Client: The target is a head-tail connector protein from Sphingomonas, and the binder is an 82-residue minibinder. What site does it cover?

Target sequence: MTELVALSDIKNDLGLDPGATDQDARIKRLIKAARRSVEKRIGYSVVGDEPTIPVDDIDVVRQAICLIVATWFALPEGVSVDGRAGSAELPLGVSWLLDPVAKWAED

Starting binder: SYKFLIKFLEENADKFDAKGAKKLLKEVKDLISKGNIKQGEEILQSLYITYIAKENGKGDFNLDKIVKQAMTLVEAIKKKNQ

Folding the sequences together gives this model.
Amino acid sequence: MTELVALSDIKNDLGLDPGATDQDARIKRLIKAARRSVEKRIGYSVVGDEPTIPVDDIDVVRQAICLIVATWFALPEGVSVDGRAGSAELPLGVSWLLDPVAKWAED
Amino acid sequence: SYKFLIKFLEENADKFDAKGAKKLLKEVKDLISKGNIKQGEEILQSLYITYIAKENGKGDFNLDKIVKQAMTLVEAIKKKNQ
């Protein structure tokens, strides 16, 4: 499956040389973790053959994942990957960021 | 509290090497004033953490691009919450 956010775009955000691959595996794990955490929070899938996210919300989710990954990369490596990222909540308070696009957020 | 984060980022906006940082902070303050306090806090926390990481030499974060991404996110949140 292709992630919503490209590895190359994240490397650009982090100031990494496109040809330097020493952080690629870590960044790929962060992208996957951020996407899974966002999907759990908003109640939609954003990747796969038939993603359920409303089309108009794809861009805001993409930008949120970018910001989340940059924030996690800035933290000590062992904490951001192994820490509480697997819990029901997004680390460092990002859990509220996407409430406006969550499936259960009705006016 | 987001008030500390706002004051910190305002005092250090020139160090982001992006005049967009001042505009972003104005827009985040507006977002918060309209009731989106948690969203604003999370955006401010992310800016703070990436800034501190760059200042501490943990990476050459592209703060100008991160500020632009955060601005897009603020605008989208405001549209959804109308």
């Amino acid at each position: 499956m292709t992630e919503l956010v490209a590895l190359s775009d994240i490397k650009n955000d982090l100031g990494l040389d496109p040809g330097a691959t020493d952080q690629d595996a870590r960044i790929k794990r962060l992208i996957k973790a951020a996407r899974r955490s966002v999907e759990k929070r908003i109640g939609y899938s954003v990747v796969g053959d038939e993603p359920t996210i409303p089309v108009d919300d794809i861009d805001v989710v993409r930008q949120a994942i970018c910001l989340i990954v940059a924030t996690w990369f800035a933290l000590p490596e062992g904490v951001s990957v192994d820490g509480r990222a697997g819990s029901a909540e997004l680390p460092l308070g990002v859990s509220w960021l996407l409430d406006p696009v969550a499936k259960w957020a009705e006016d | 509290s987001y008030k500390f984060l706002i004051k910190f980022l305002e005092e250090n906006a020139d160090k982001f090497d992006a005049k967009g940082a001042k505009k972003l902070l104005k827009e985040v303050k507006d977002l918060i004033s309209k009731g989106n306090i948690k969203q604003g806090e999370e955006i401010l926390q992310s800016l703070y953490i990436t800034y501190i990481a760059k200042e501490n030499g943990k990476g050459d974060f592209n703060l100008d691009k991160i500020v632009k991404q955060a601005m897009t996110l603020v605008e989208a949140i405001k549209k959804k919450n109308q």

Consultant: A mostly helical surface. The binder's third helix lies along target Thr71, Ala74, Trp96 and Leu97, the following loop reaches target Asp13 and Leu14, and the fourth helix crosses target Val60 and Gln63. All structures and outcomes here are computed predictions, not laboratory measurements. Each mutant is compared with the working design, the best binder so far.

Client: What does Phe61Glu do in the binder's loop?

Consultant: Predicted binding is greatly reduced. Binder Phe61 rests against target Leu14, Phe73 and Ala74, whereas the mutant cannot be placed reliably. This hydrophobic patch probably offers a carboxylate nothing in return for the water it sheds. The starting design stays.

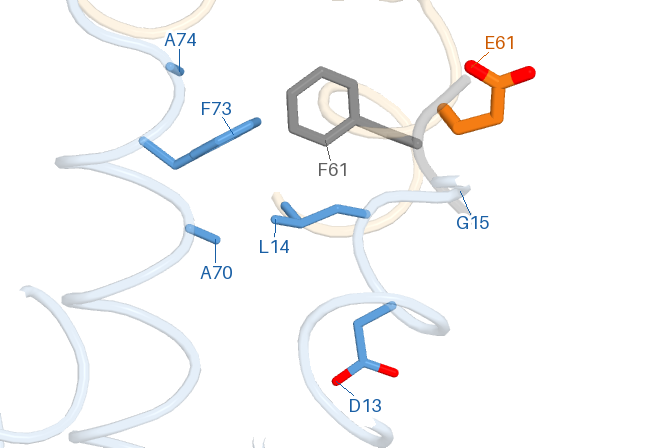
Binder Phe61Glu near target Leu14, Phe73 and Ala74, with the old side chain gray, the new one orange and target residues blue. The close-ups each come from a single predicted structure, whose polar contacts are dashed; the description keeps to bonds found in a majority of the models.

Client: How about Ile43Lys, Phe61Tyr and Gln69Met together?

Consultant: That is a far poorer predicted binder, with no dependable placement, and is dropped. Originally, binder Ile43 in the third helix touches target Leu97, and binder Gln69 in the fourth hydrogen-bonds to target Asp13. A charge beside leucine, a hydroxyl in the loop's hydrophobic patch or the lost bond could each matter, but their effects are not separated.

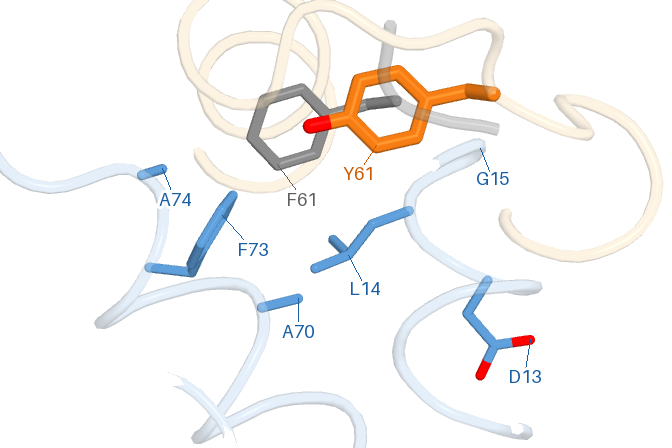
Binder Phe61Tyr near target Leu14, Phe73 and Ala74.

Client: And Gln39Trp, in the third helix?

Consultant: The predicted effect is strongly negative, so glutamine stays. Binder Gln39 only grazes target Trp96, Leu97 and Asp99, and with tryptophan no convincing complex emerges. Such light contacts do not explain the loss, though the large ring may lack room.

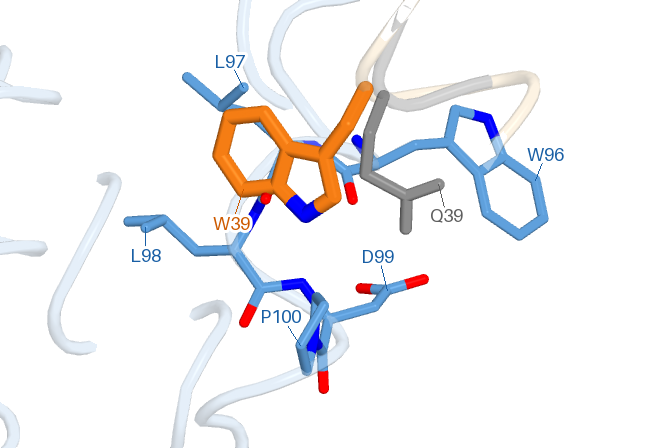
Binder Gln39Trp, overlaid on the earlier design's pose, near target Trp96, Leu97 and Asp99.

Client: What happens with Lys38Ile, Leu73Phe and Gln82Arg?

Consultant: Predicted binding is sharply reduced, and none is kept. Binder Lys38 in the third helix leans on target Trp96, binder Leu73 in the fourth meets target Ala64, and the binder's terminal Gln82 has no lasting partner. The mutant's position is uncertain. Either interface mutation might spoil the fit, but neither is isolated.

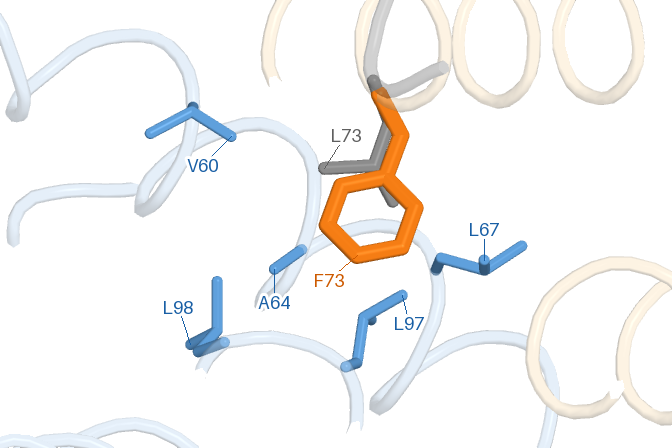
Binder Leu73Phe, overlaid on the earlier design's pose, near target Val60, Ala64, Leu67 and Leu97.

Client: What about Thr50Ile, in the third helix?

Consultant: It is a better predicted binder and becomes the working design. Threonine touches target Ala70, while isoleucine also reaches target Thr71, and binder Ser46 now settles against that residue too. Isoleucine keeps threonine's branching but trades its hydroxyl for more hydrocarbon, which plausibly suits the target's methyl groups here.

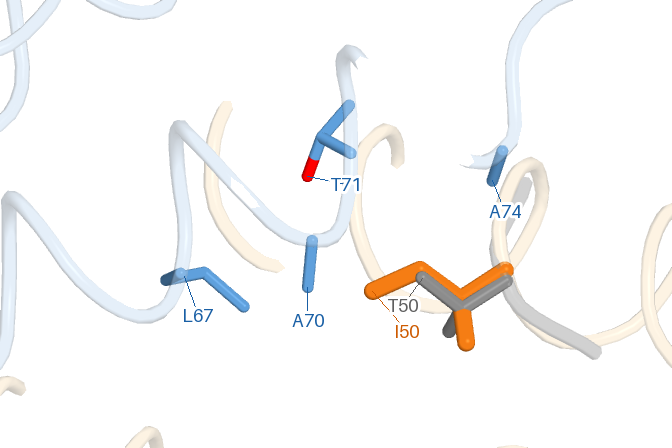
Binder Thr50Ile near target Ala70 and Thr71.

Client: From there, what do Ile50Phe and Lys58Ile do?

Consultant: Their predicted effect is strongly negative, so the working design stands. Binder Ile50 fits against target Ala70 and Thr71, and Lys58 in the binder's loop hydrogen-bonds to the backbone of target Leu75. The mutant has no trustworthy arrangement on the target. The ring may be too bulky, and an isoleucine side chain cannot donate that bond; either could contribute.

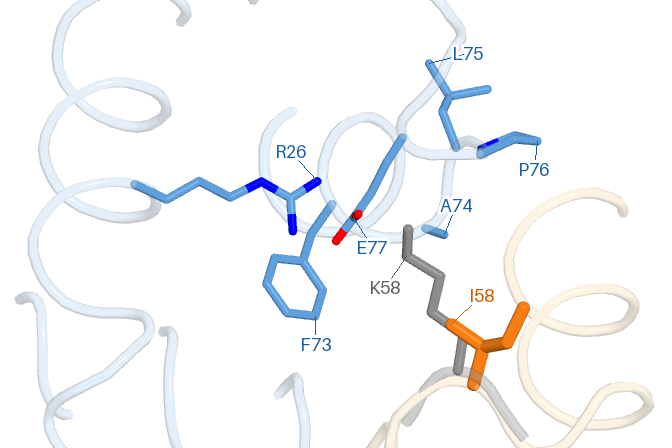
Binder Lys58Ile, overlaid on the earlier design's pose, near target Leu75, Pro76 and Glu77.

Client: How does the mutant with Leu9Phe, Ser46Ile and Gln69Arg fare?

Consultant: Predicted binding is improved, and all three carry forward. Where binder Gln69 simply hydrogen-bonds to target Asp13, arginine forms a salt bridge with it, hydrogen-bonds to target Gln63 and lies along target Gln63, Cys66 and Leu67. Binder Ile46 gives up serine's hydrogen bond to target Thr71 and only brushes the surface, while position 9, in the binder's first helix, has no steady contact either way. Arginine's long stem and charged tip make it the likeliest contributor, though this mutant alone cannot establish that.

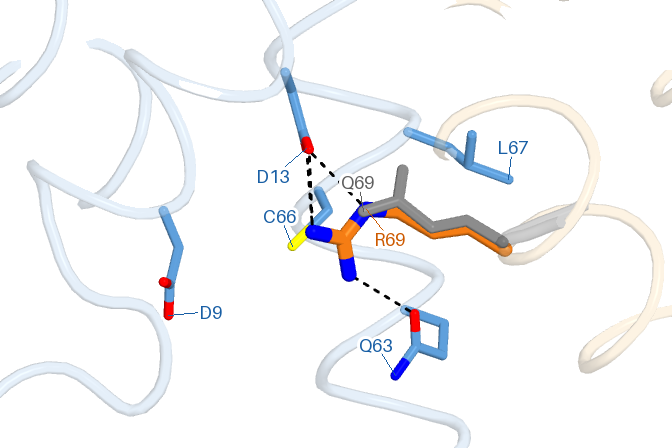
Binder Gln69Arg near target Asp13, Gln63, Cys66 and Leu67.

Client: And Gln45Asn, in the third helix?

Consultant: Predicted binding is essentially unchanged, so glutamine remains. Neither amide holds a contact with the target, which probably explains the indifference. A salt bridge appears between binder Lys80 and target Asp57 without evident benefit.

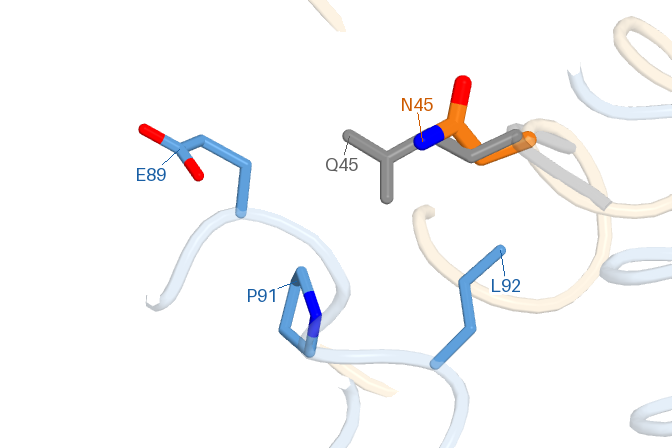
Binder Gln45Asn near target Glu89, Pro91 and Leu92.

Client: What comes of Glu42Trp, Arg69Ser and Ala76Val?

Consultant: A much poorer predicted binder, which is set aside. Binder Glu42, in the third helix, hydrogen-bonds to target Ser95 and the backbone of target Trp96 and Leu97, while binder Ala76, in the fourth, sits against target Val60. The mutant finds no reliable seat. Tryptophan cannot accept hydrogen bonds as a carboxylate does, serine lacks arginine's reach, and valine needs more room, so the cost may be shared.

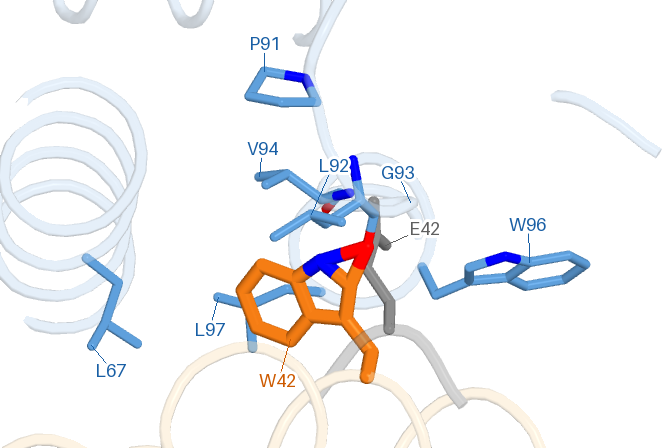
Binder Glu42Trp near target Gly93, Val94, Trp96 and Leu97.

Client: What does Gln39Leu do?

Consultant: The predicted effect is about neutral, and it is not adopted. Binder Gln39 now touches target Trp96 and hydrogen-bonds to its backbone; leucine leans on target Leu97 instead. One contact seems to offset the other. Since leucine is tolerated, tryptophan's problem here is more likely bulk than hydrophobicity.

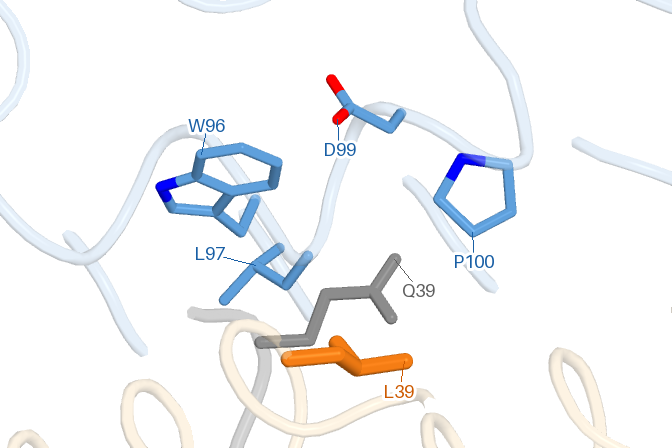
Binder Gln39Leu near target Trp96 and Leu97.

Client: And Ile46Ser, restoring the starting residue?

Consultant: Predicted binding is about the same, so the binder keeps Ile46. Serine regains its hydrogen bond to target Thr71 and closer contact with target Leu67 and Thr71, while binder Arg69 loses touch with target Leu67. This suggests Ser46Ile contributes little to the earlier improvement.

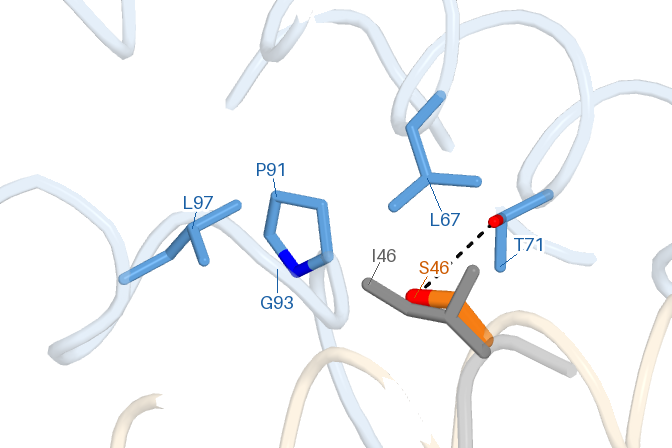
Binder Ile46Ser near target Leu67, Thr71 and Leu97.

Client: How about Phe8Leu, Arg69Asn and Lys80Arg?

Consultant: Predicted binding is greatly reduced, and all are discarded. Binder Asn69 hydrogen-bonds to target Asp13 but loses the salt bridge and the contacts with target Gln63, Cys66 and Leu67. Binder Leu73 also parts from target Ala64 and Leu67. In the fourth helix, binder Arg80 keeps lysine's bond to the backbone of target Pro100 and adds a salt bridge to target Asp57, while binder position 8, in the first, stays off the interface. The shortening at binder position 69 is the likeliest cause, though it is not isolated.

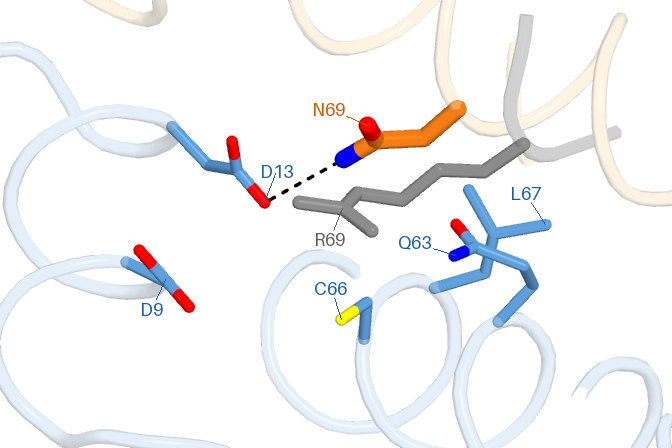
Binder Arg69Asn near target Asp13, Gln63, Cys66 and Leu67.

Client: What of Lys38Met, Phe61Leu and Leu73Glu?

Consultant: This is a far poorer predicted binder and goes no further. In the working design, binder Lys38 meets target Trp96, binder Phe61 covers its hydrophobic patch, and binder Leu73 nestles among target Val60, Ala64, Leu67 and Leu97. No credible complex is modelled for the mutant. A charge in that cluster is probably costly, though the other mutations may hurt too.

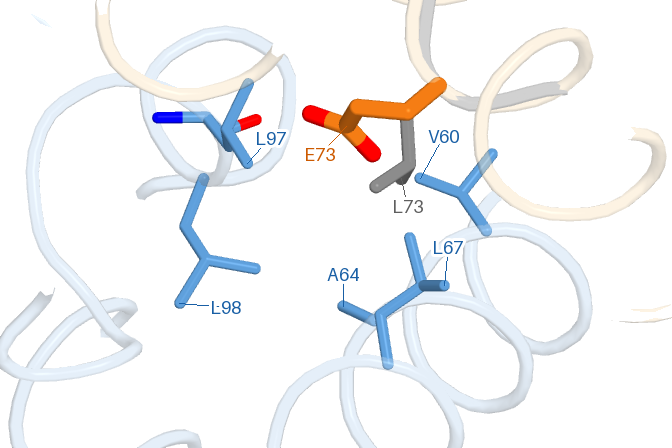
Binder Leu73Glu, overlaid on the earlier design's pose, near target Val60, Ala64, Leu67 and Leu97.

Client: What about Ala70Leu and Thr72Ile, in the binder's fourth helix?

Consultant: The predicted effect is positive, and both join the working design. Binder Ala70 scarcely reaches target Leu67, whereas leucine rests against it. Binder Ile72 keeps threonine's contact with target Gln63, and binder Leu73 loses target Ala64. Fuller hydrophobic coverage of this target helix is a plausible reason, but the credit belongs to the pair.

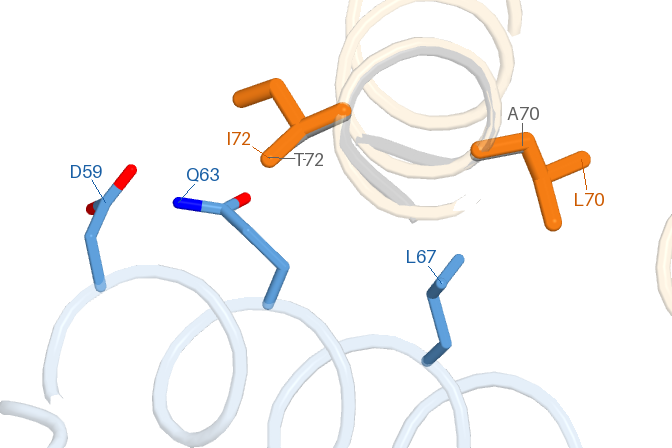
Binder Thr72Ile and Ala70Leu near target Asp59, Gln63 and Leu67.

Client: And Arg69Met by itself?

Consultant: Predicted binding is roughly unchanged, and arginine stays. Methionine loses the salt bridge and hydrogen bond, yet lies against target Asp13, Gln63, Cys66 and Leu67. A long side chain covering this surface therefore seems to matter more than its charge.

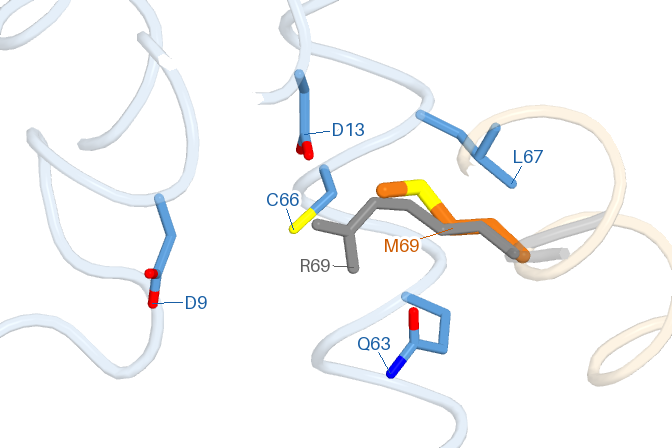
Binder Arg69Met near target Asp13, Gln63, Cys66 and Leu67.

Client: What does Leu73Tyr do?

Consultant: It gives a poorer predicted binder, so leucine is retained. Tyrosine still touches target Val60 and Leu97 and adds a hydrogen bond to the latter's backbone, but loses target Leu67. Other contacts shift, with binder Gln39 letting go of target Trp96. The larger ring may disturb the fit by more than its new bond repays.

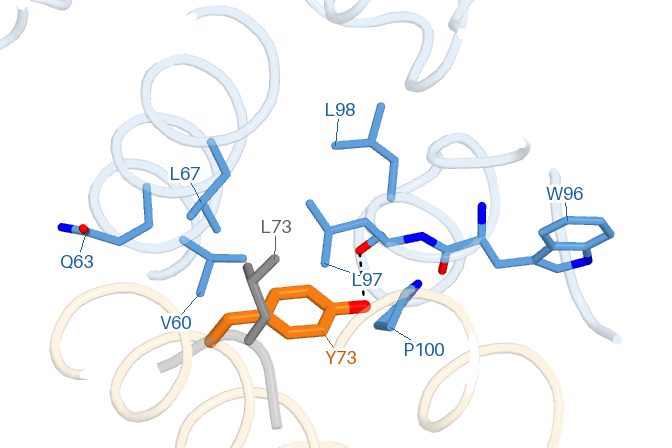
Binder Leu73Tyr near target Val60, Leu67, Trp96 and Leu97.

Client: Which design comes out best overall?

Consultant: The one carrying Leu9Phe, Ser46Ile, Thr50Ile, Gln69Arg, Ala70Leu and Thr72Ile. It is a far better predicted binder than the start, with a confidently modelled interface.

Final binder: SYKFLIKFFEENADKFDAKGAKKLLKEVKDLISKGNIKQGEEILQILYIIYIAKENGKGDFNLDKIVKRLMILVEAIKKKNQ

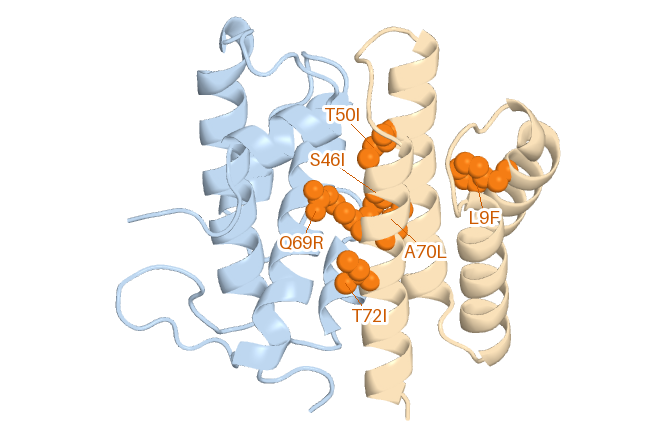
The whole final complex, with the target pale blue, the binder pale orange and side chains that differ from the start as orange spheres.

Client: So what does this target want from a binder?

Consultant: The predictions favor moderately sized hydrophobic side chains along the target helix from Val60 to Ala74: isoleucine at binder position 50, leucine at 73, and the pair of leucine at 70 and isoleucine at 72. They favor a long side chain at binder position 69, arginine or methionine, spanning target Asp13 to Leu67, and phenylalanine at binder position 61 against target Leu14, Phe73 and Ala74. Around target Trp96 and Leu97, the modelled interface uses binder Glu42 for bonds to the backbone and binder Lys38 and Ile43 for packing, although none of these is changed alone. Binder positions 45 and 46 appear more forgiving, and 39 accepts glutamine or leucine.

On the binder, the predictions disfavor glutamate at 61, tryptophan at 39 and tyrosine at 73. Less certainly, since the evidence comes from combined mutations, they also argue against charges at 43 or 73, large rings at 42 or 50, and short side chains at 69.